Target, a bacterial alkylated DNA repair protein: MIEPEVTICPDYFSPQAATELYIKLRDRIEWDERISARKTACFGLPYNYSGLTYDVTPMHPILTPICDRLQQTLGFEPNSCLINYYQDGRDKMGFHSDEIDNLEDGTQIIIISLGTERKLSFRSKADYSQRLQYLLPHGSLMYMSQKTQEFWSHAIKRANVMDGRISLTFRRIVPE

Starting nanobody, numbered sequentially along its chain: EVQLVESGGGLVQAGGSLRLSCVASGIDLGKSFNAWYRQPPGNERDWVATIYQDQTFYADSVKGRFTVSRDNAKNTLYLQMNSLEPEDTATYYCWDNRDDIWGQGTLVTVSS

Modelled complex:
């Protein structure tokens, strides 16, 4: 795979709608702060979650309208959302690939980005010198193929920015 | 005044084909996601197909039979429907994400 299979709609939400959503999430989400690199929260079925039958967190009311809009756009309703909150440019996410074994066939991994623009860095698993970066602006939607995770790792590196970013990673997980 | 106008619906026998058109005015279709939906009689509106740039997505029930396309010069969204079945009977709507607008719909009736 020469490049990650990704598509970006830079203005999926209007700037006003994106800002309202950012503020609601920043202020209303009960963040997990145990990781120094960023704040997190998870709703719905965890994508790393197998063997659990009862530890499903309900989709947050702020996220439900977004799931509905994504279904309207792409034809599948997400049932899992991992939220990452980067308070400033010092907050980061190291190189990794998403697990895909539990994902419904034919669905995409979707990233909604809110707040300050950050770069999503991709690195080839076969050759660490092969790298690409994608800008993730305020209100953008990125969707990427599940196959991309087999060949590429991705990261949010430190940046020289003072403002925060929230990412919403949506998936459709097949319950076990 | 922003409008989406569907056309090309009608009565067709099972196994037949139709091509639907959705002409936009007051907006540019190619700037965001565009989709086709359908509403079978007495049922809710169901997603059919989505197009964005060179990417297309289809409901399982229409894969291999329907093709969504867009002509940016004509500001027109198309749905080519082949191998039609009675279950495809519905009012078909086009949708634009940027402005969150729907067309008025065009009725497709597939006779057995």
């Amino acid at each position: 795979m020469i490049e990650p299979e990704v598509t970006i709609c830079p203005d999926y939400f209007s700037p006003q709608a994106a800002t309202e959503l950012y503020i609601k999430l920043r202020d209303r989400i009960e963040w997990d702060e145990r990781i120094s690199a960023r704040k997190t929260a998870c709703f719905g079925l965890p994508y790393n979650y197998s063997g659990l039958t009862y530890d499903v967190t309900p989709m947050h009311p702020i996220l439900t309208p977004i799931c509905d809009r994504l279904q309207q756009t792409l034809g599948f309703e997400p049932n899992s959302c991992l939220i990452n909150y980067y308070q400033d440019g010092r907050d980061k996410m190291g190189f990794h690939s998403d697990e895909i074994d539990n994902l419904e066939d034919g669905t995409q991994i979707i990233i909604i980005s809110l707040g300050t623009e950050r770069k999503l860095s991709f690195r080839s698993k076969a050759d660490y010198s092969q790298r690409l970066q994608y800008l993730l602006p305020h209100g953008s939607l990125m969707y990427m193929s599940q196959k991309t995770q087999e060949f590429w790792s991705h990261a949010i590196k430190r940046a020289n920015v003072m403002d925060g970013r929230i990412s919403l990673t949506f998936r459709r997980i097949v319950p076990e | 005044e922003v409008q989406l106008v569907e056309s090309g619906g009608g009565l067709v026998q099972a196994g037949g084909s139709l091509r639907l058109s959705c002409v936009a005015s007051g907006i540019d279709l190619g700037k965001s996601f565009n989709a086709w939906y359908r509403q079978p009689p007495g049922n809710e509106r169901d997603w059919v197909a989505t197009i964005y740039q060179d990417q297309t997505f289809y409901a399982d029930s229409v894969k291999g039979r329907f093709t969504v396309s867009r002509d940016n010069a004509k500001n027109t969204l198309y749905l080519q429907m082949n191998s039609l079945e009675p279950e495809d009977t519905a009012t078909y709507y086009c949708w634009d994400n940027r402005d969150d607008i729907w067309g008025q719909g065009t009725l497709v009736t597939v006779s057995s």

All structures and binding outcomes described here were computed rather than measured.

## Mutant 1: F33Y and N97S

In the starting binder, the first incumbent, F33 in CDR1 lay against target C9, Y12, T73 and Y143. N97 in CDR3 touched target Y12 and hydrogen-bonded to R69. For this binder, F33Y with N97S was predicted to hinder binding greatly. The mutant could not be placed reliably on the target. A hydroxyl may have crowded the site around F33, or serine may have been too short to reach R69.

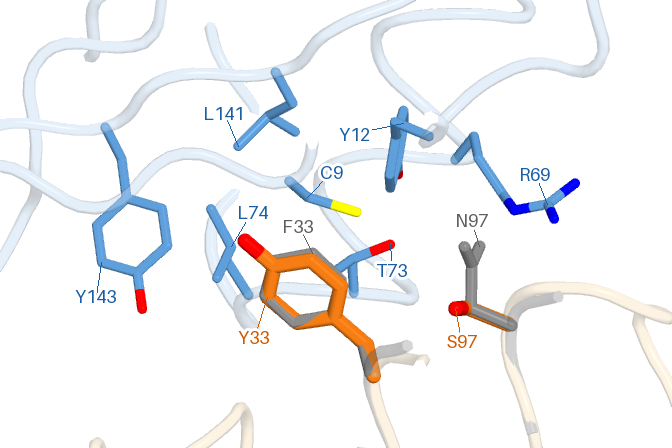
F33Y and N97S laid onto the earlier pose, with old side chains gray, new ones orange and target residues, including C9, Y12 and R69, blue. Here and below, any dashes link polar atoms that lie close in one sampled model; a bond that most other predictions lack is treated as absent in the text.

## Mutant 2: K31R and T50I

K31 in CDR1 only grazed target D11, while T50 in CDR2 rested on target T73 and hydrogen-bonded to its backbone. Benchmarked against the incumbent, the K31R/T50I mutant ranked lower for predicted binding. Its position on the target was uncertain. Isoleucine lacks threonine's hydroxyl, a plausible cost, although K31R could also have contributed.

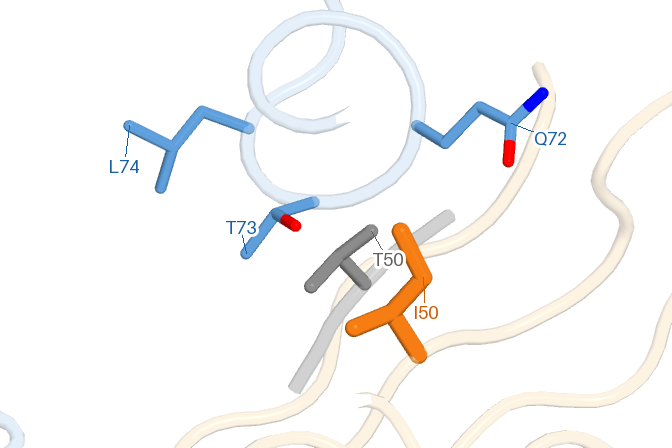
T50I beside target Q72, T73 and L74.

## Mutant 3: F33Y and F57L

F33Y was now paired with a substitution at F57, a CDR2 residue lying against target L74, Q108 and Y143. The F33Y/F57L mutant was predicted to engage the target far less strongly than the incumbent did. No dependable binding geometry emerged. Its overlap with mutant 1 cast suspicion on tyrosine at 33, without isolating it.

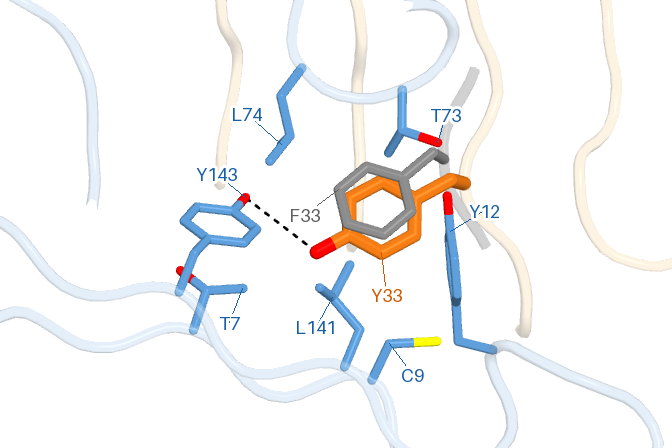
F33Y among target C9, Y12, T73 and Y143.

## Mutant 4: D99E

D99 in CDR3 had no persistent contact with the target. The predictions marked D99E as probably much tighter than the incumbent, which it replaced. E99 kept the negative charge on a longer side chain but made no lasting contact either, so the contacts did not explain the gain.

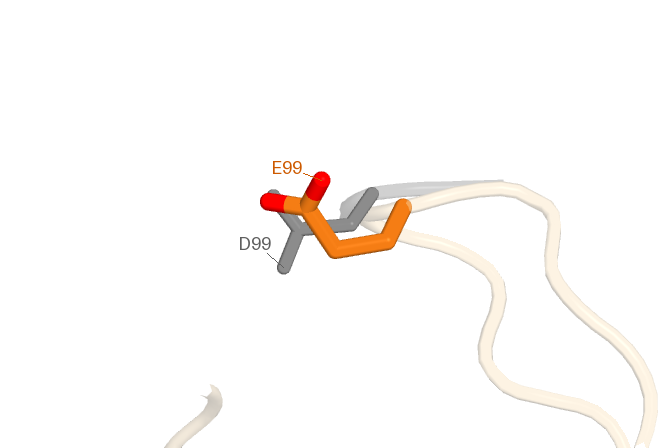
D99E, with no target residue close enough to be drawn.

## Mutant 5: N97K

N97 hydrogen-bonded to target R69, partly through its own backbone. For this binder, N97K was predicted to hinder binding, and it was discarded. Lysine touched target Y12 and R69 and bonded to the Y12 backbone, but the bonds to R69 disappeared. Binder W95 and D100 also lost their packing against R69. A long, positive side chain was probably a poor neighbor for that arginine.

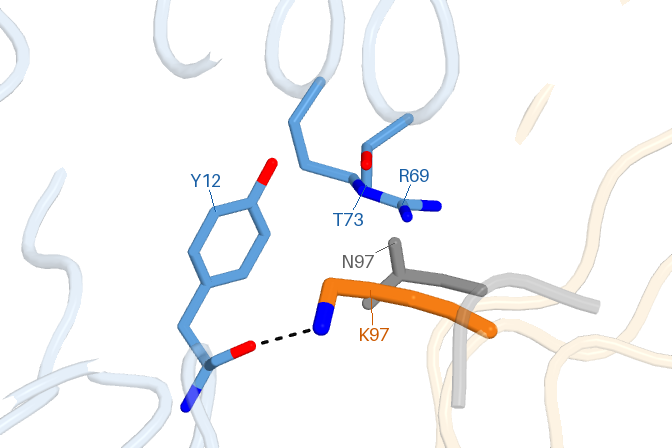
N97K near target Y12, R69 and T73.

## Mutant 6: Y52F

Y52 in CDR2 lay against T7 and C9 on a target strand. Benchmarked against the incumbent, the Y52F mutant ranked far lower for predicted binding. Phenylalanine kept those contacts and added target I8, while binder Q55 gained hydrogen bonds and F57 lost touch with target Q108. The contacts did not account for so large a drop. However, only a hydroxyl had been removed, and Y52 had bonded to the target's I8 backbone in the starting design, hinting at a polar role.

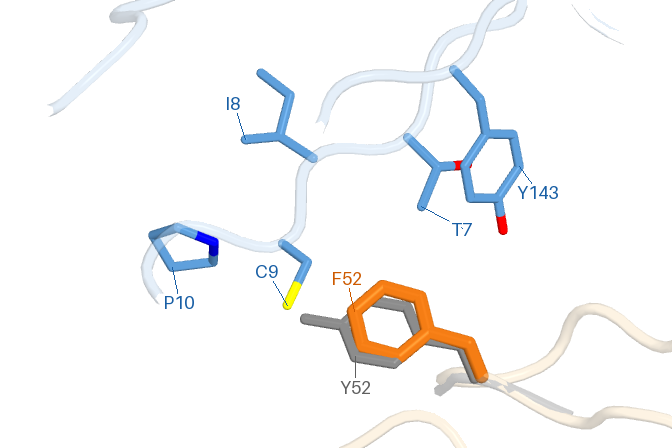
Y52F beside target T7, I8 and C9.

## Mutant 7: Q55S

Q55 in CDR2 merely brushed target T7 and Y143. The Q55S mutant was predicted to engage the target more strongly than the incumbent did, and took its place. Serine hydrogen-bonded to both residues and nestled against Y143, which binder Y52 now also reached. The short side chain probably presented its polar group at a better distance, with less flexibility to lose on binding.

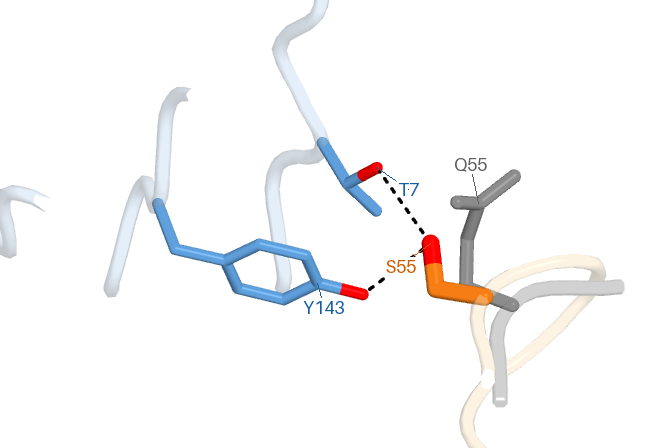
Q55S with target T7 and Y143.

## Mutant 8: Y52F

With S55 present, Y52 touched target T7, C9 and Y143. This time Y52F came out as probably much looser than the incumbent. Phenylalanine exchanged the Y143 contact for I8. A large predicted penalty in both backgrounds strengthened the inference that the hydroxyl mattered.

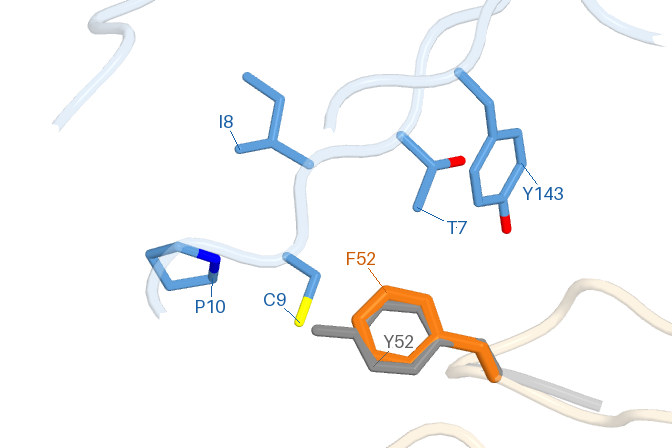
Y52F near target T7, I8, C9 and Y143.

## Mutant 9: R98T

R98 in CDR3 formed a salt bridge with D11 in a target loop. For this binder, R98T was predicted to hinder binding severely. Threonine made no lasting target contact, and binder Y52 lost its contact with Y143. Short and uncharged, threonine presumably could not replace the ion pair.

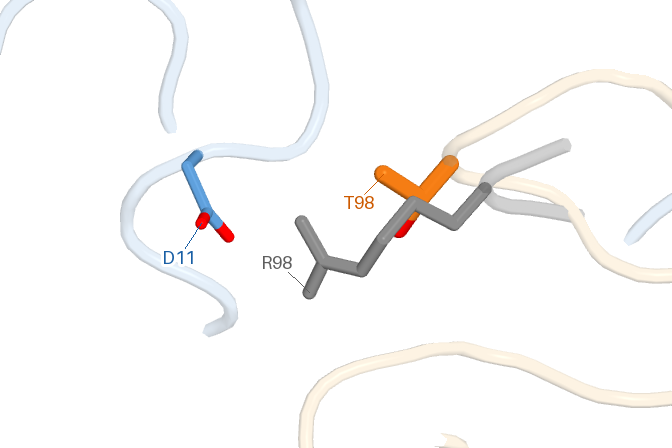
R98T with target D11.

## Mutant 10: R98Q

R98Q put a longer neutral residue in place of the same partner of target D11. Benchmarked against the incumbent, this mutant ranked far lower for predicted binding. Glutamine also failed to hold D11, and binder Y52 again parted from Y143. Polarity and extra length were apparently no substitute for arginine's charge and reach.

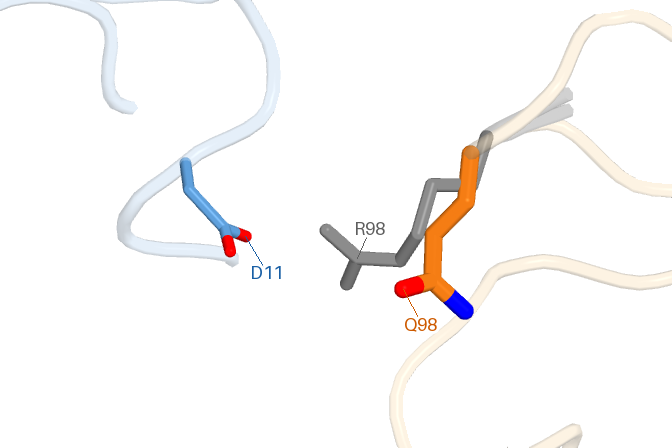
R98Q with target D11.

## Mutant 11: K31G and F57Q

K31 by now had no consistent target contact, while F57 lay against target L74, Q108 and Y143. The K31G/F57Q mutant was predicted to engage the target more strongly than the incumbent did, and both substitutions were carried forward. Q57 traded the ring's packing for a hydrogen bond to Q108, and G31 stayed clear of the target. Binder F33 shifted from target L74 to L141, S55 settled against T7, and Y52 left Y143. An amide may have suited the Q108 loop, or glycine may have eased CDR1, but neither was tested alone.

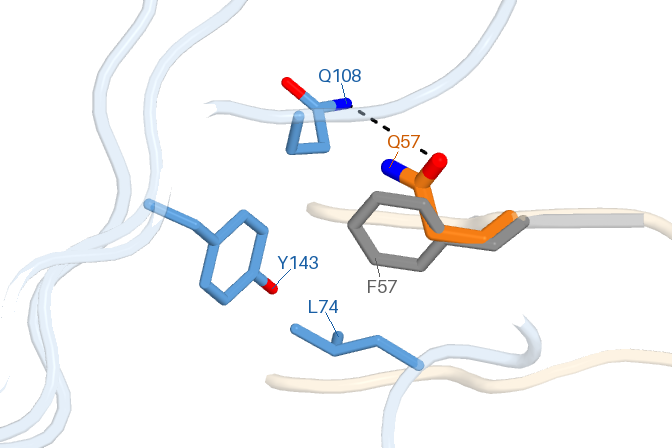
F57Q near target L74, Q108 and Y143.

## Mutant 12: F33Y and T50A

F33 now sat among target C9, Y12, T73, L141 and Y143, and T50 still bonded to the T73 backbone. The calculations marked F33Y with T50A as probably much looser than the incumbent. The complex could not be modelled with confidence. Adding a hydroxyl to a largely nonpolar site and removing one from a backbone bond were both plausible causes.

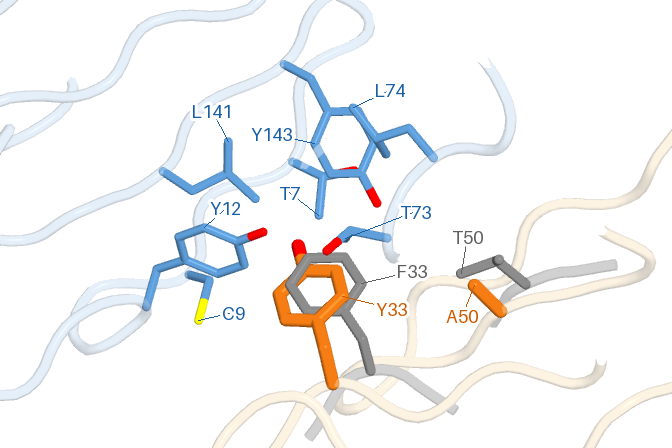
F33Y and T50A with target C9, Y12, T73, L141 and Y143.

## Mutant 13: T50Y and D100E

T50 held target T73, and D100 in CDR3 lay against target R69, forming a salt bridge. For this binder, T50Y with D100E was predicted to hinder binding greatly. No reliable arrangement was found. Glutamate preserved the charge, making tyrosine's bulk the likelier problem, though a longer acid might also have misaligned the bridge.

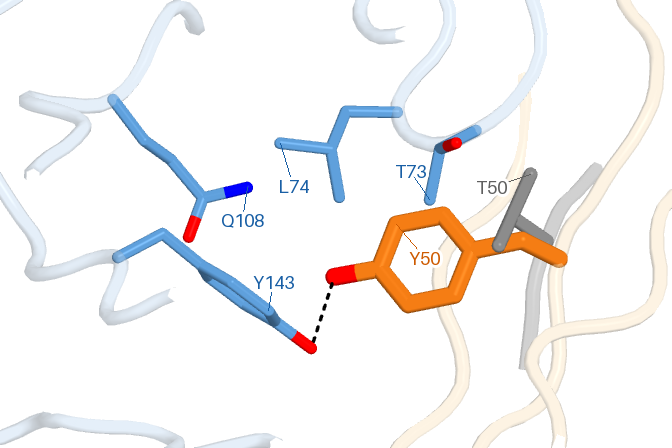
T50Y near target T73, L74, Q108 and Y143.

## Mutant 14: F33I and W95Y

F33 occupied its largely nonpolar site, while W95 in CDR3 covered R69, Q72 and T73 on a target helix. Benchmarked against the incumbent, the F33I/W95Y mutant ranked far lower for predicted binding. I33 kept target C9, Y12 and T73 but missed L141 and Y143. Y95 touched only Q72, hydrogen-bonding to it, and binder D100 lost its bridge to R69. New hydrogen bonds from binder Y37, S55 and N97 apparently could not offset the reduced coverage, though neither substitution could be blamed alone.

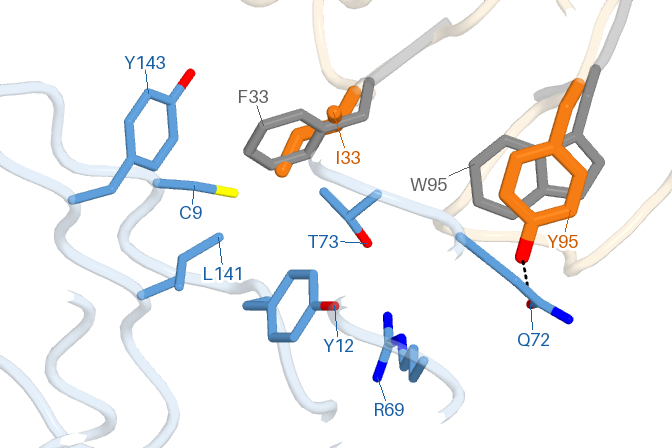
F33I and W95Y with target R69, Q72, T73, L141 and Y143.

## Mutant 15: Y52I

Y52 rested on target T7 and C9. The Y52I mutant was predicted to engage the target far less strongly than the incumbent did. Isoleucine kept both contacts, but binder F33 lost L141 and Y143, W95 lost R69, and framework W47 gained Q72 and T73. The binder seemed to have shifted, suggesting that the full tyrosine side chain helped to seat it.

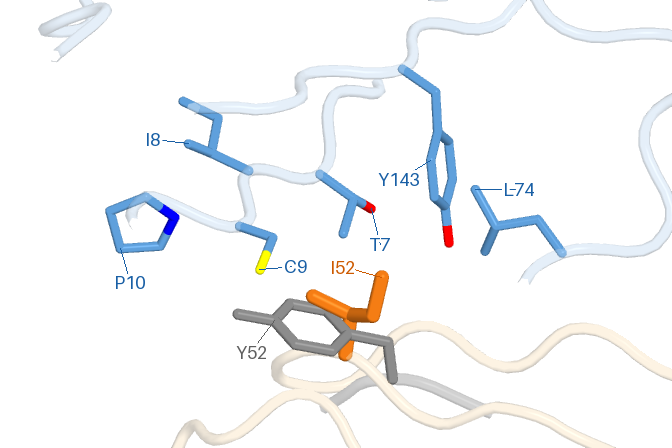
Y52I beside target T7, I8 and C9.

## Mutant 16: Y52L and D100Y

These substitutions replaced Y52, against target T7 and C9, and D100, paired with target R69. Together they came out as probably much looser than the incumbent. The mutant had no trustworthy placement. Leucine, like phenylalanine and isoleucine, lacked the hydroxyl, and tyrosine at 100 removed the negative charge. Either could have been costly.

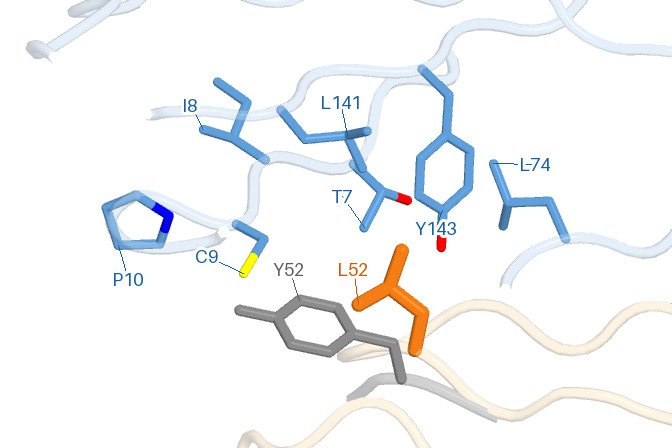
Y52L laid onto the earlier pose, near target T7, I8 and C9.

## Mutant 17: T50K

T50 lay against target T73 and bonded to its backbone. For this binder, T50K was predicted to hinder binding severely, and the incumbent stayed. The modelled complex was uncertain. Alongside the paired substitutions to isoleucine, alanine and tyrosine, this isolated change suggested a need for a compact hydrogen-bonding side chain.

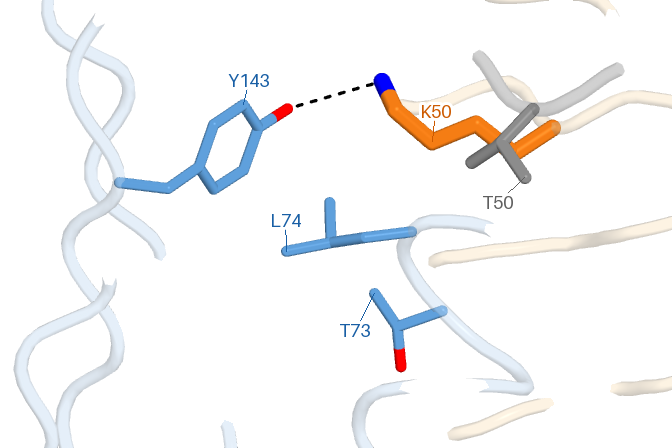
T50K near target T73, L74 and Y143.

## The final design

Mutant 11, carrying K31G, Q55S, F57Q and D99E, was the best overall. It had a confidently modelled interface and far better predicted binding than the starting nanobody.

Final sequence: EVQLVESGGGLVQAGGSLRLSCVASGIDLGGSFNAWYRQPPGNERDWVATIYQDSTQYADSVKGRFTVSRDNAKNTLYLQMNSLEPEDTATYYCWDNREDIWGQGTLVTVSS

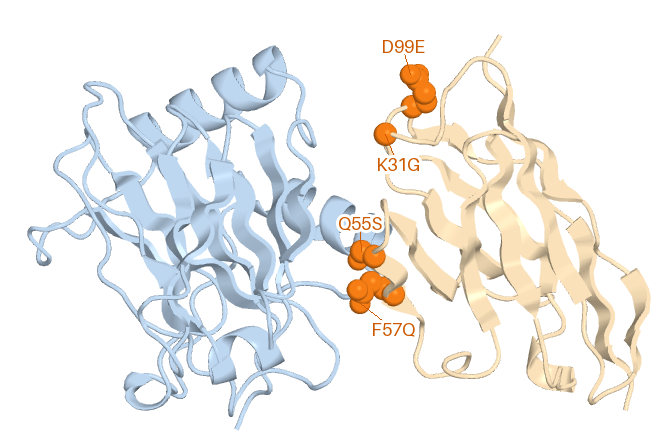
The final complex, with the target pale blue, the binder pale orange and side chains that differ from the start as orange spheres.

## What the target wants

The predictions favored an aromatic core, with binder F33 among target C9, Y12, T73, L141 and Y143, and W95 across the R69 to T73 helix, although both were changed only in pairs. Framework Y37 and W47, never varied, covered target Q72, L74 and G75.

Around that core, they favored particular polar groups on the binder: compact T50 at the target's T73 backbone, hydroxyl-bearing Y52 over T7 and C9, and short S55 beside T7 and Y143. Positive R98 matched target D11, while neutral N97 and acidic D100 met target R69. Q57 facing target Q108 was favored together with G31, and E99 was favored for reasons the contacts left open.

The predictions argued against lysine at 50 or 97, replacing the tyrosine at 52 with a nonpolar residue, and neutralizing 98. On evidence from pairs alone, they also discouraged tyrosine at 33, smaller side chains at 33 and 95, and changes to D100.